Side-chain changes in a nanobody designed against a bacterial tyrosine phosphatase

The target was a gammaproteobacterial protein-tyrosine-phosphatase, an enzyme that removes phosphate from tyrosine.

Target sequence: MFNNILVVCIGNICRSPIGEEILKQALPAKNVTSAGLGALVDKPADENSVTVSANNNLDLTNHVARQITTKMIADNDLILVMEKGHIDAITKLAPAARGKTMLYGHWINKEIPDPYKQSLEAFEHVYGLIDKSAKEWIKRL

Starting nanobody (VHH): QVQLQESGGGLVQPGGSLRLSCAASGTIISIFTFGWYRQAPGKERELVASISGYGDTKYAESVEGRFTISRDNVKNTLYLQMNSLKPEDTAMYYCRDAVTESWGQGTQVTVSS

Co-folded model of the target and the binder:
Amino acid sequence: MFNNILVVCIGNICRSPIGEEILKQALPAKNVTSAGLGALVDKPADENSVTVSANNNLDLTNHVARQITTKMIADNDLILVMEKGHIDAITKLAPAARGKTMLYGHWINKEIPDPYKQSLEAFEHVYGLIDKSAKEWIKRL
Amino acid sequence: QVQLQESGGGLVQPGGSLRLSCAASGTIISIFTFGWYRQAPGKERELVASISGYGDTKYAESVEGRFTISRDNVKNTLYLQMNSLKPEDTAMYYCRDAVTESWGQGTQVTVSS
């Protein structure tokens, strides 16, 4: 049912690169991408995201941050965001997207907190939430 | 619907200052990426400054140290403080919402004797 999946966070450097790569590897028949609401365009994934991912056999070293656009919103079947306020922000600009925009952590009933500029431990915690959430999405996608 | 309205342009002598404003509606200055662009006669529109959702700023090399992008999240307004203006800064200046790729109408800045 859902072929094109967009994973969204604020900067597209901390959370959504992890979320993108886990789903991409598990669901090779799907087209999984990521973007940021107010992205740090052209920057690589955060060093701590790269580190925690590498420790879990996930390679983020080729990630390049990109800015979400209304075309990306329209072109994707499912939009996975980190926090409830991200749903509100997307639907403000693209009201038709409300029905296809869900929390990445929907199935574990959790938001995924922003580890930006925090410790490696914070990134490890966030990785764990993303990984748990992704496992639930994989069962349903 | 996103609406962007620039103001604050005008005629100024070299070395002078201007502050441009962009009042936004239908979008959220504090969350999405916004930028200032300019277009001089006979030239392509170029990025002057941008501000990300985390407040990270970027500047064109030609304006770095002289221009400052900022925002007022309560008023939902983007600003460009332009100091030490030069004749080569003469252009129409545009505000842009990166998500919708919407442009404002522009405000003219002319630096001349």

The site comprised target loop residues I10, G11, L37 to D42, Q67 to T69, D114, Y116 and K117, with helical residues R15, T70, A89, I90 and L93. Numbering is sequential along each chain, not by an antibody scheme. All structures and binding effects described here were predicted, and none was measured experimentally.

1. Changing T to S at position 27, in CDR1, left predicted binding essentially unchanged. Both side chains only grazed target K92 and L93, so the lost methyl group probably mattered little. Binder I31 gained a backbone hydrogen bond to target G38, but the starting design was retained.

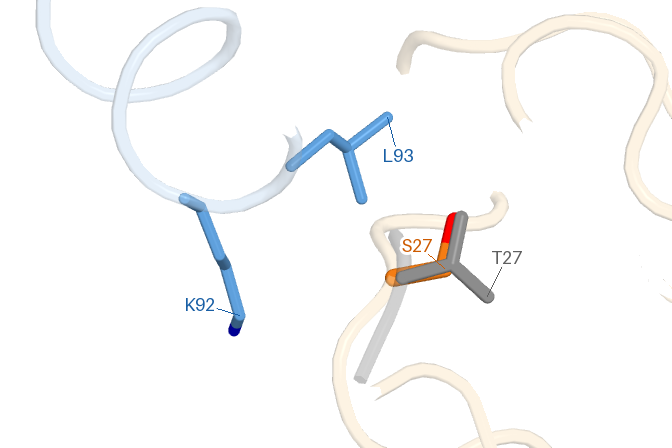
T to S at position 27 beside target K92 and L93, with the old side chain gray, the new one orange and target residues blue. Here and below, any dashes link polar atoms that lie close in one sampled model; only those that persist from model to model count as bonds in the text.

2. With V to I at position 99, in CDR3, predicted binding was greatly reduced. Valine had packed against target I68, T69 and L93, with a backbone hydrogen bond to T70. The variant could not be placed reliably, suggesting little room for an extra carbon.

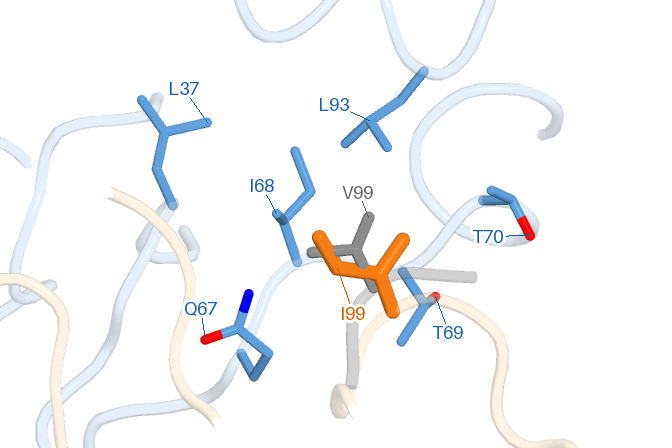
V to I at position 99, with target I68, T69, T70 and L93.

3. Combining Y to H at position 54 with D to L at position 56, both in CDR2, gave a variant that underperformed badly in silico. Histidine preserved tyrosine's hydrogen bond to target D114 and packing on I10 and Y116, but lost G11, L40 and the packing on D114. Leucine kept aspartate's contact with target L40 but could not form its salt bridge to K43. Either loss may have contributed.

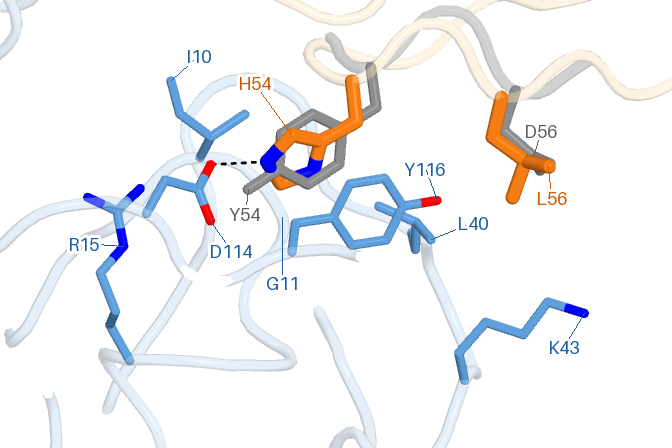
Y to H at position 54 and D to L at position 56, with target I10, L40, K43, D114 and Y116.

4. The variant with F to L at position 32, in CDR1, and Y to V at position 54 came out far behind in the prediction. Phenylalanine had rested on target L37, A89 and L93. No dependable pose emerged, perhaps because smaller aliphatic groups could not fill the space of the aromatic rings.

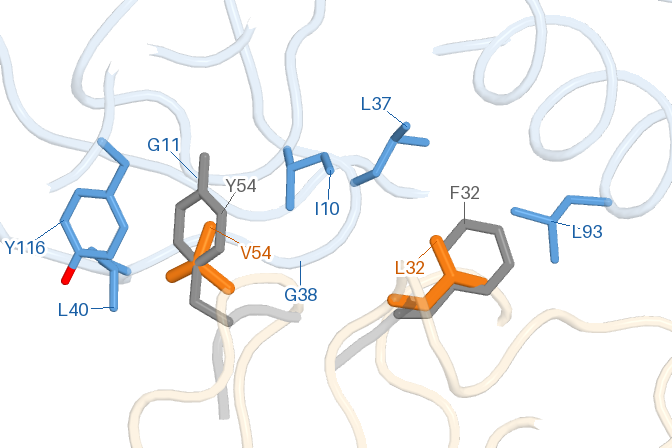
F to L at position 32 and Y to V at position 54, with target I10, L37, L40, L93 and Y116.

5. Y to R at position 54, together with V to A at position 99, sharply reduced predicted binding. The model found no convincing complex. Arginine replaced a closely packed ring with a flexible cation, while alanine offered less surface to target I68 and L93; their effects could not be separated.

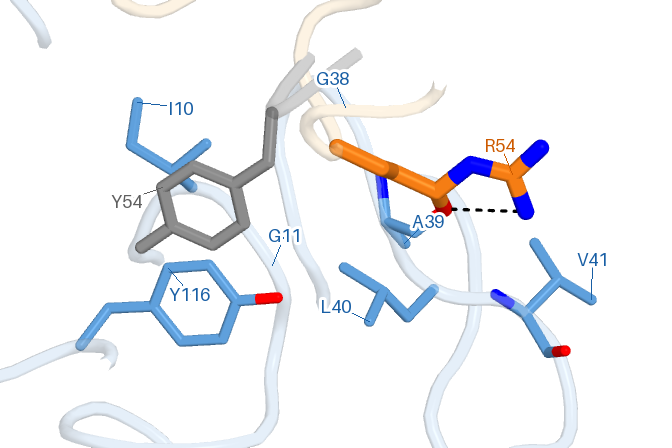
Y to R at position 54, with target I10, G11, L40 and Y116.

6. V to N at position 99 underperformed by a wide margin in silico. The binding geometry became uncertain. Asparagine is near valine in size but polar, and presumably suited the hydrophobic surroundings of target I68 and L93 poorly.

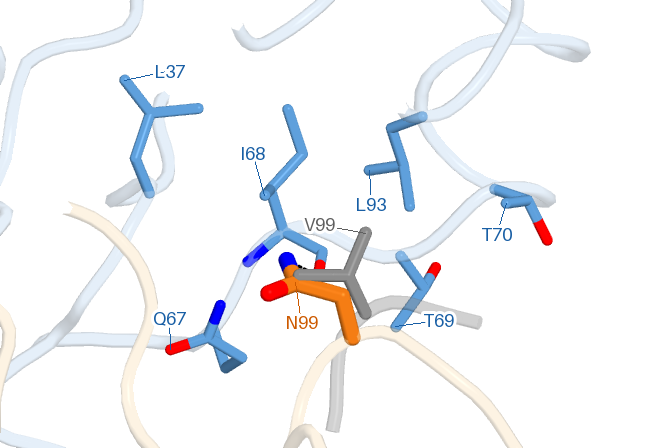
V to N at position 99, with target I68, T69, T70 and L93.

7. When T to N at position 33, in CDR1, accompanied A to R at position 98, in CDR3, predicted binding fell steeply. Threonine had hydrogen-bonded to target Q67 and the A39 backbone, and alanine had also lain against Q67. Crowding there was plausible, but no reliable pose was available to confirm it.

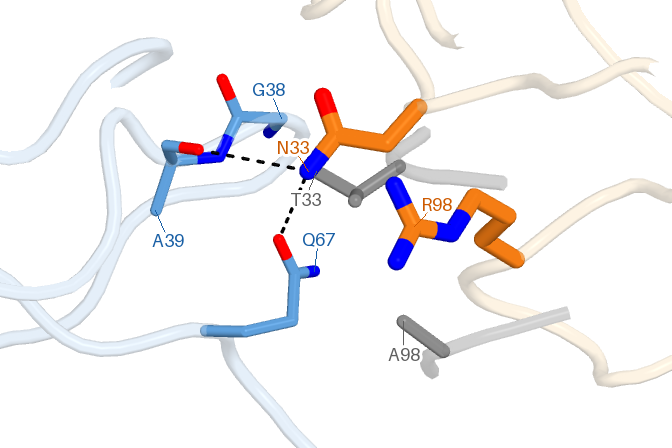
T to N at position 33 and A to R at position 98, with target G38, A39 and Q67.

8. G to L at position 53, in CDR2, and T to L at position 100, in CDR3, together came out well behind in the prediction. Glycine had formed a backbone hydrogen bond with target G38, and threonine had packed on T70 and L93. The variant had no trustworthy placement; a side chain at 53 may have obstructed the close approach of the backbones.

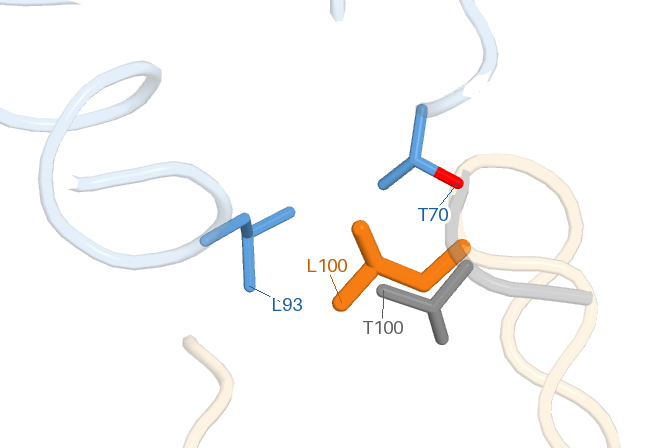
T to L at position 100, with the variant laid onto the earlier design's pose beside target T70 and L93.

9. Predicted binding was much reduced by T to Y at position 33 with E to R at position 101, in CDR3. Tyrosine exchanged threonine's hydrogen bonds for packing on target V41 and Q67, while residue 101 still only brushed T69. Binder I31 gained the backbone bond to target G38, but binder T100 lost target L93. Either the bulky ring or the charge reversal could have been responsible.

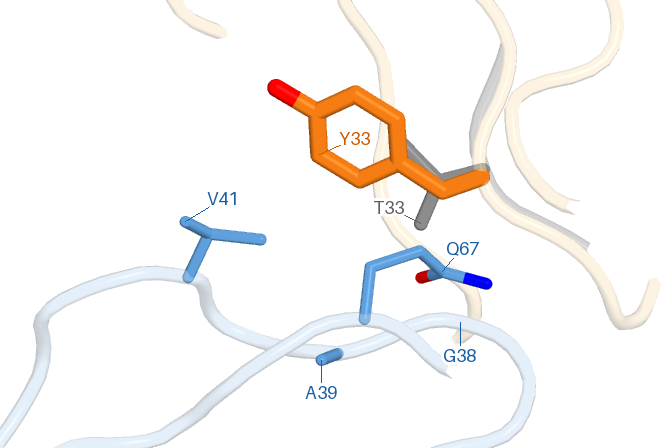
T to Y at position 33, with target A39, V41 and Q67.

10. G to F at position 53 with Y to A at position 54 strongly underperformed in silico. The pair added bulk beside target G38 and removed the ring that had lain against I10 and Y116. Either could explain why no credible pose was obtained.

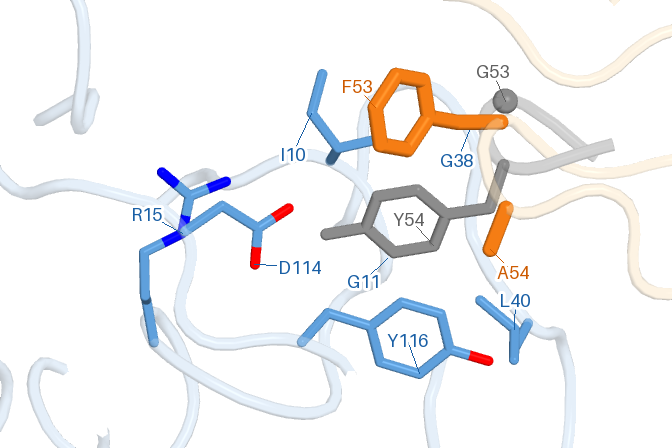
G to F at position 53 and Y to A at position 54, with target I10, G38, D114 and Y116.

11. I to V at position 29, in CDR1, with D to E at position 56 improved predicted binding. Neither residue at 29 touched the target consistently, and glutamate kept aspartate's packing on target L40 and salt bridge to K43. The contacts did not explain the gain. This variant became the best design so far.

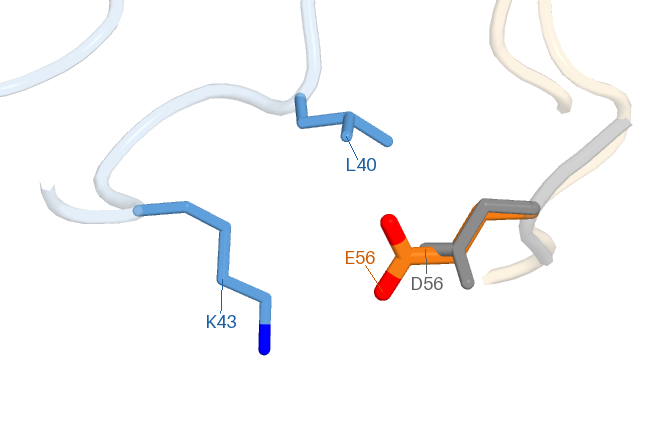
D to E at position 56, with target L40 and K43.

12. Adding F to Y at position 32 and S to T at position 52, in CDR2, put the variant far behind in the prediction. Its pose was unresolved. The changes added a hydroxyl to the ring on target L37, A89 and L93, and a methyl where serine had skimmed G38, A39 and L40. Either might have caused crowding.

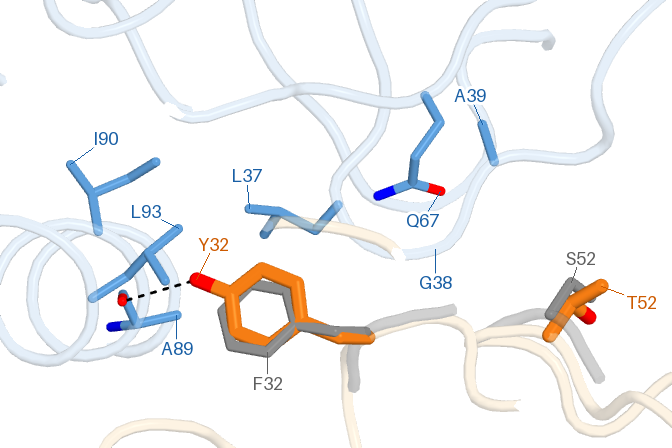
F to Y at position 32 and S to T at position 52, with target L37, G38, A39, A89 and L93.

13. With I to D at position 28, in CDR1, and F to Y at position 32, predicted binding was about unchanged. Aspartate gave up isoleucine's packing on target A89 and K92. Tyrosine stayed on target L37 and L93 and hydrogen-bonded to the A89 backbone. Binder T33 and S52 gained contacts with target G38 and L40, respectively, while binder I31 lost its packing and E56 its salt bridge. The variant was not kept, but its tolerance of tyrosine implicated the change at 52 in variant 12.

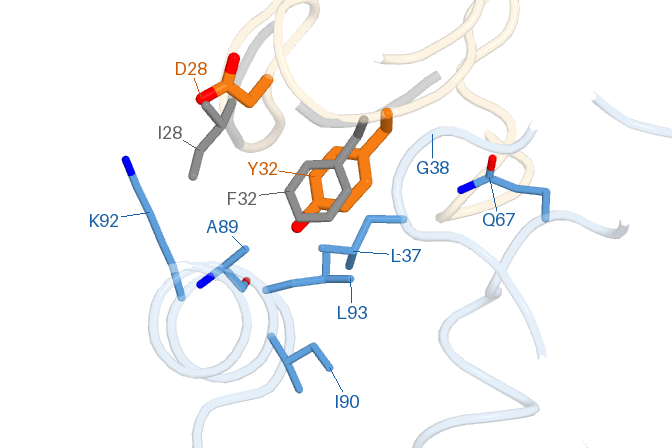
I to D at position 28 and F to Y at position 32, with target L37, A89, K92 and L93.

14. G to Y at position 26, in CDR1, with Y to W at position 54 markedly reduced predicted binding. No pose could be assigned with confidence. Glycine had barely reached target K92 and L93. Tryptophan, larger than tyrosine and lacking its hydroxyl, may have fitted poorly near target D114, although the change at 26 remained an alternative cause.

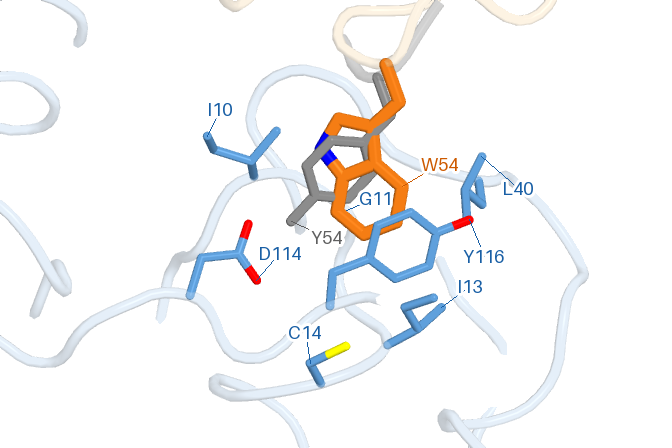
Y to W at position 54, with target I10, L40, D114 and Y116.

15. I to D at position 28 combined with T to L at position 33 outperformed the best design so far in silico. Aspartate again made no lasting contact, and leucine replaced threonine's hydrogen bonds with packing on target G38 and Q67. The salt bridge from binder E56 moved from target K43 to K117. A moderately sized nonpolar group may have suited position 33, though neither change was tested alone. Both were carried forward.

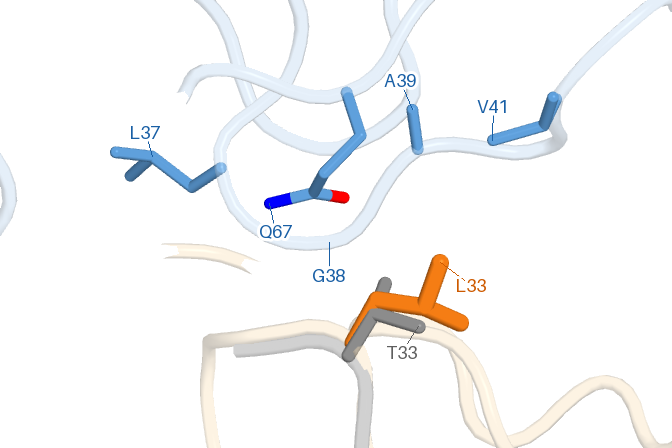
T to L at position 33, with target G38, A39 and Q67.

16. F to A at position 32 came out far behind in the prediction. Phenylalanine's packing on target L37, A89 and L93 gave way to glancing contact with L37 and G38, and binder T100 lost target L93. Removing the ring probably left this hydrophobic patch uncovered.

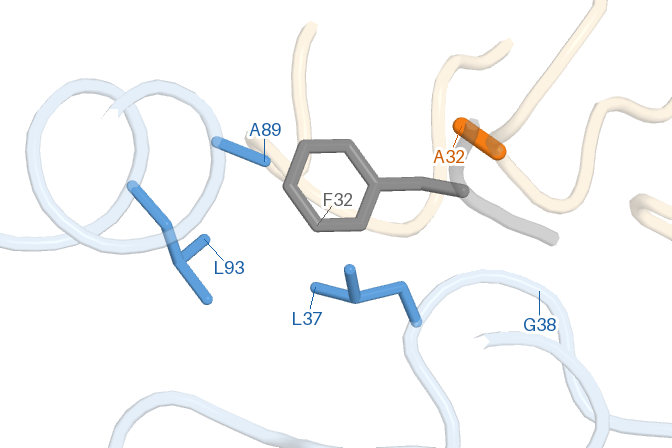
F to A at position 32, with target L37, G38, A89 and L93.

17. F to Y at position 32, made alone, improved predicted binding. The ring remained on target L37 and L93, while packing on A89 was replaced by a hydrogen bond to its backbone, a likely source of the gain. Binder E101 now packed on target T69, and binder T100 lost target L93. This became the best design so far.

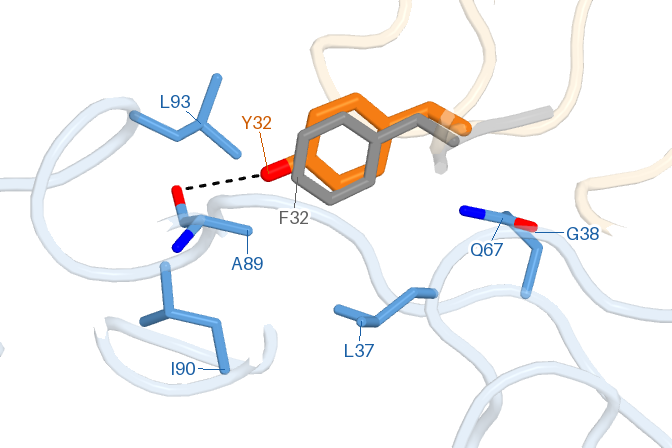
F to Y at position 32, with target L37, A89 and L93.

18. Y to H at position 32 with G to S at position 53 underperformed severely in silico. The complex could not be modelled reliably. Histidine may have covered target L37 and L93 poorly and fallen short of A89, or serine may have disturbed the backbone pairing with G38.

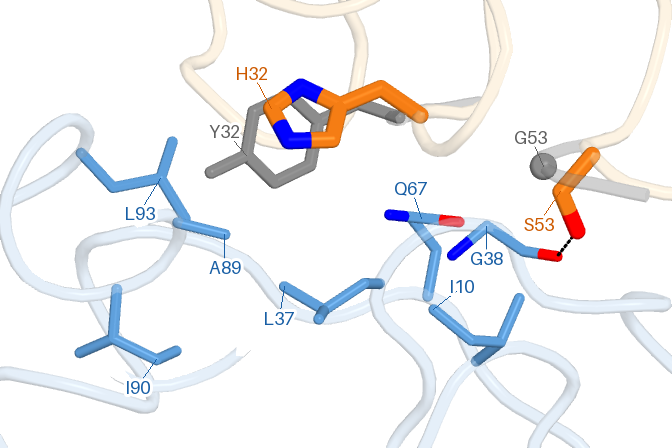
Y to H at position 32 and G to S at position 53, with target L37, G38, A89 and L93.

The best design overall was variant 17, carrying D28, V29, Y32, L33 and E56. It far outperformed the starting nanobody in silico, and its interface was predicted with confidence.

Final sequence: QVQLQESGGGLVQPGGSLRLSCAASGTDVSIYLFGWYRQAPGKERELVASISGYGETKYAESVEGRFTISRDNVKNTLYLQMNSLKPEDTAMYYCRDAVTESWGQGTQVTVSS

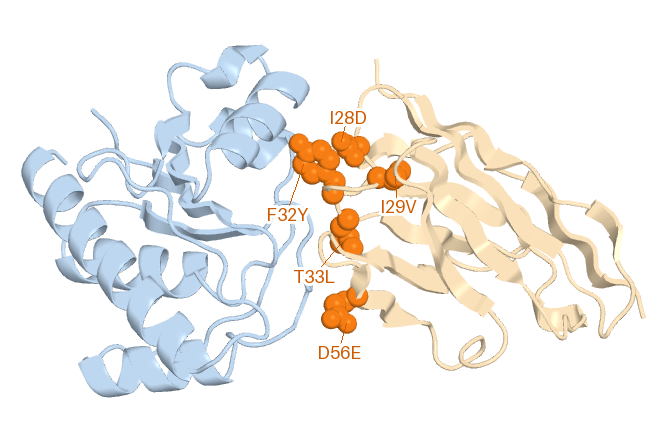
The final complex, with the target pale blue, the binder pale orange and side chains that differ from the start as orange spheres.

Against this target, the predictions favored a large aromatic ring at binder position 32 over target L37 and L93, preferably tyrosine bonded to the A89 backbone. They favored valine at 99 against target I68, T69 and L93, where both a larger and a polar replacement fared poorly. Binder Y54, packed among target I10, G11, L40 and Y116 and bonded to D114, and binder G53, paired with target G38, also appeared worth preserving, although they were only changed alongside other positions. The best design further placed I31 on target L37 and A89, leucine at 33 and alanine at 98 against Q67, and an acidic residue at 56 near a target lysine. The predictions argued for avoiding a small residue at 32 and, more tentatively, added bulk at 52, 53 or 98.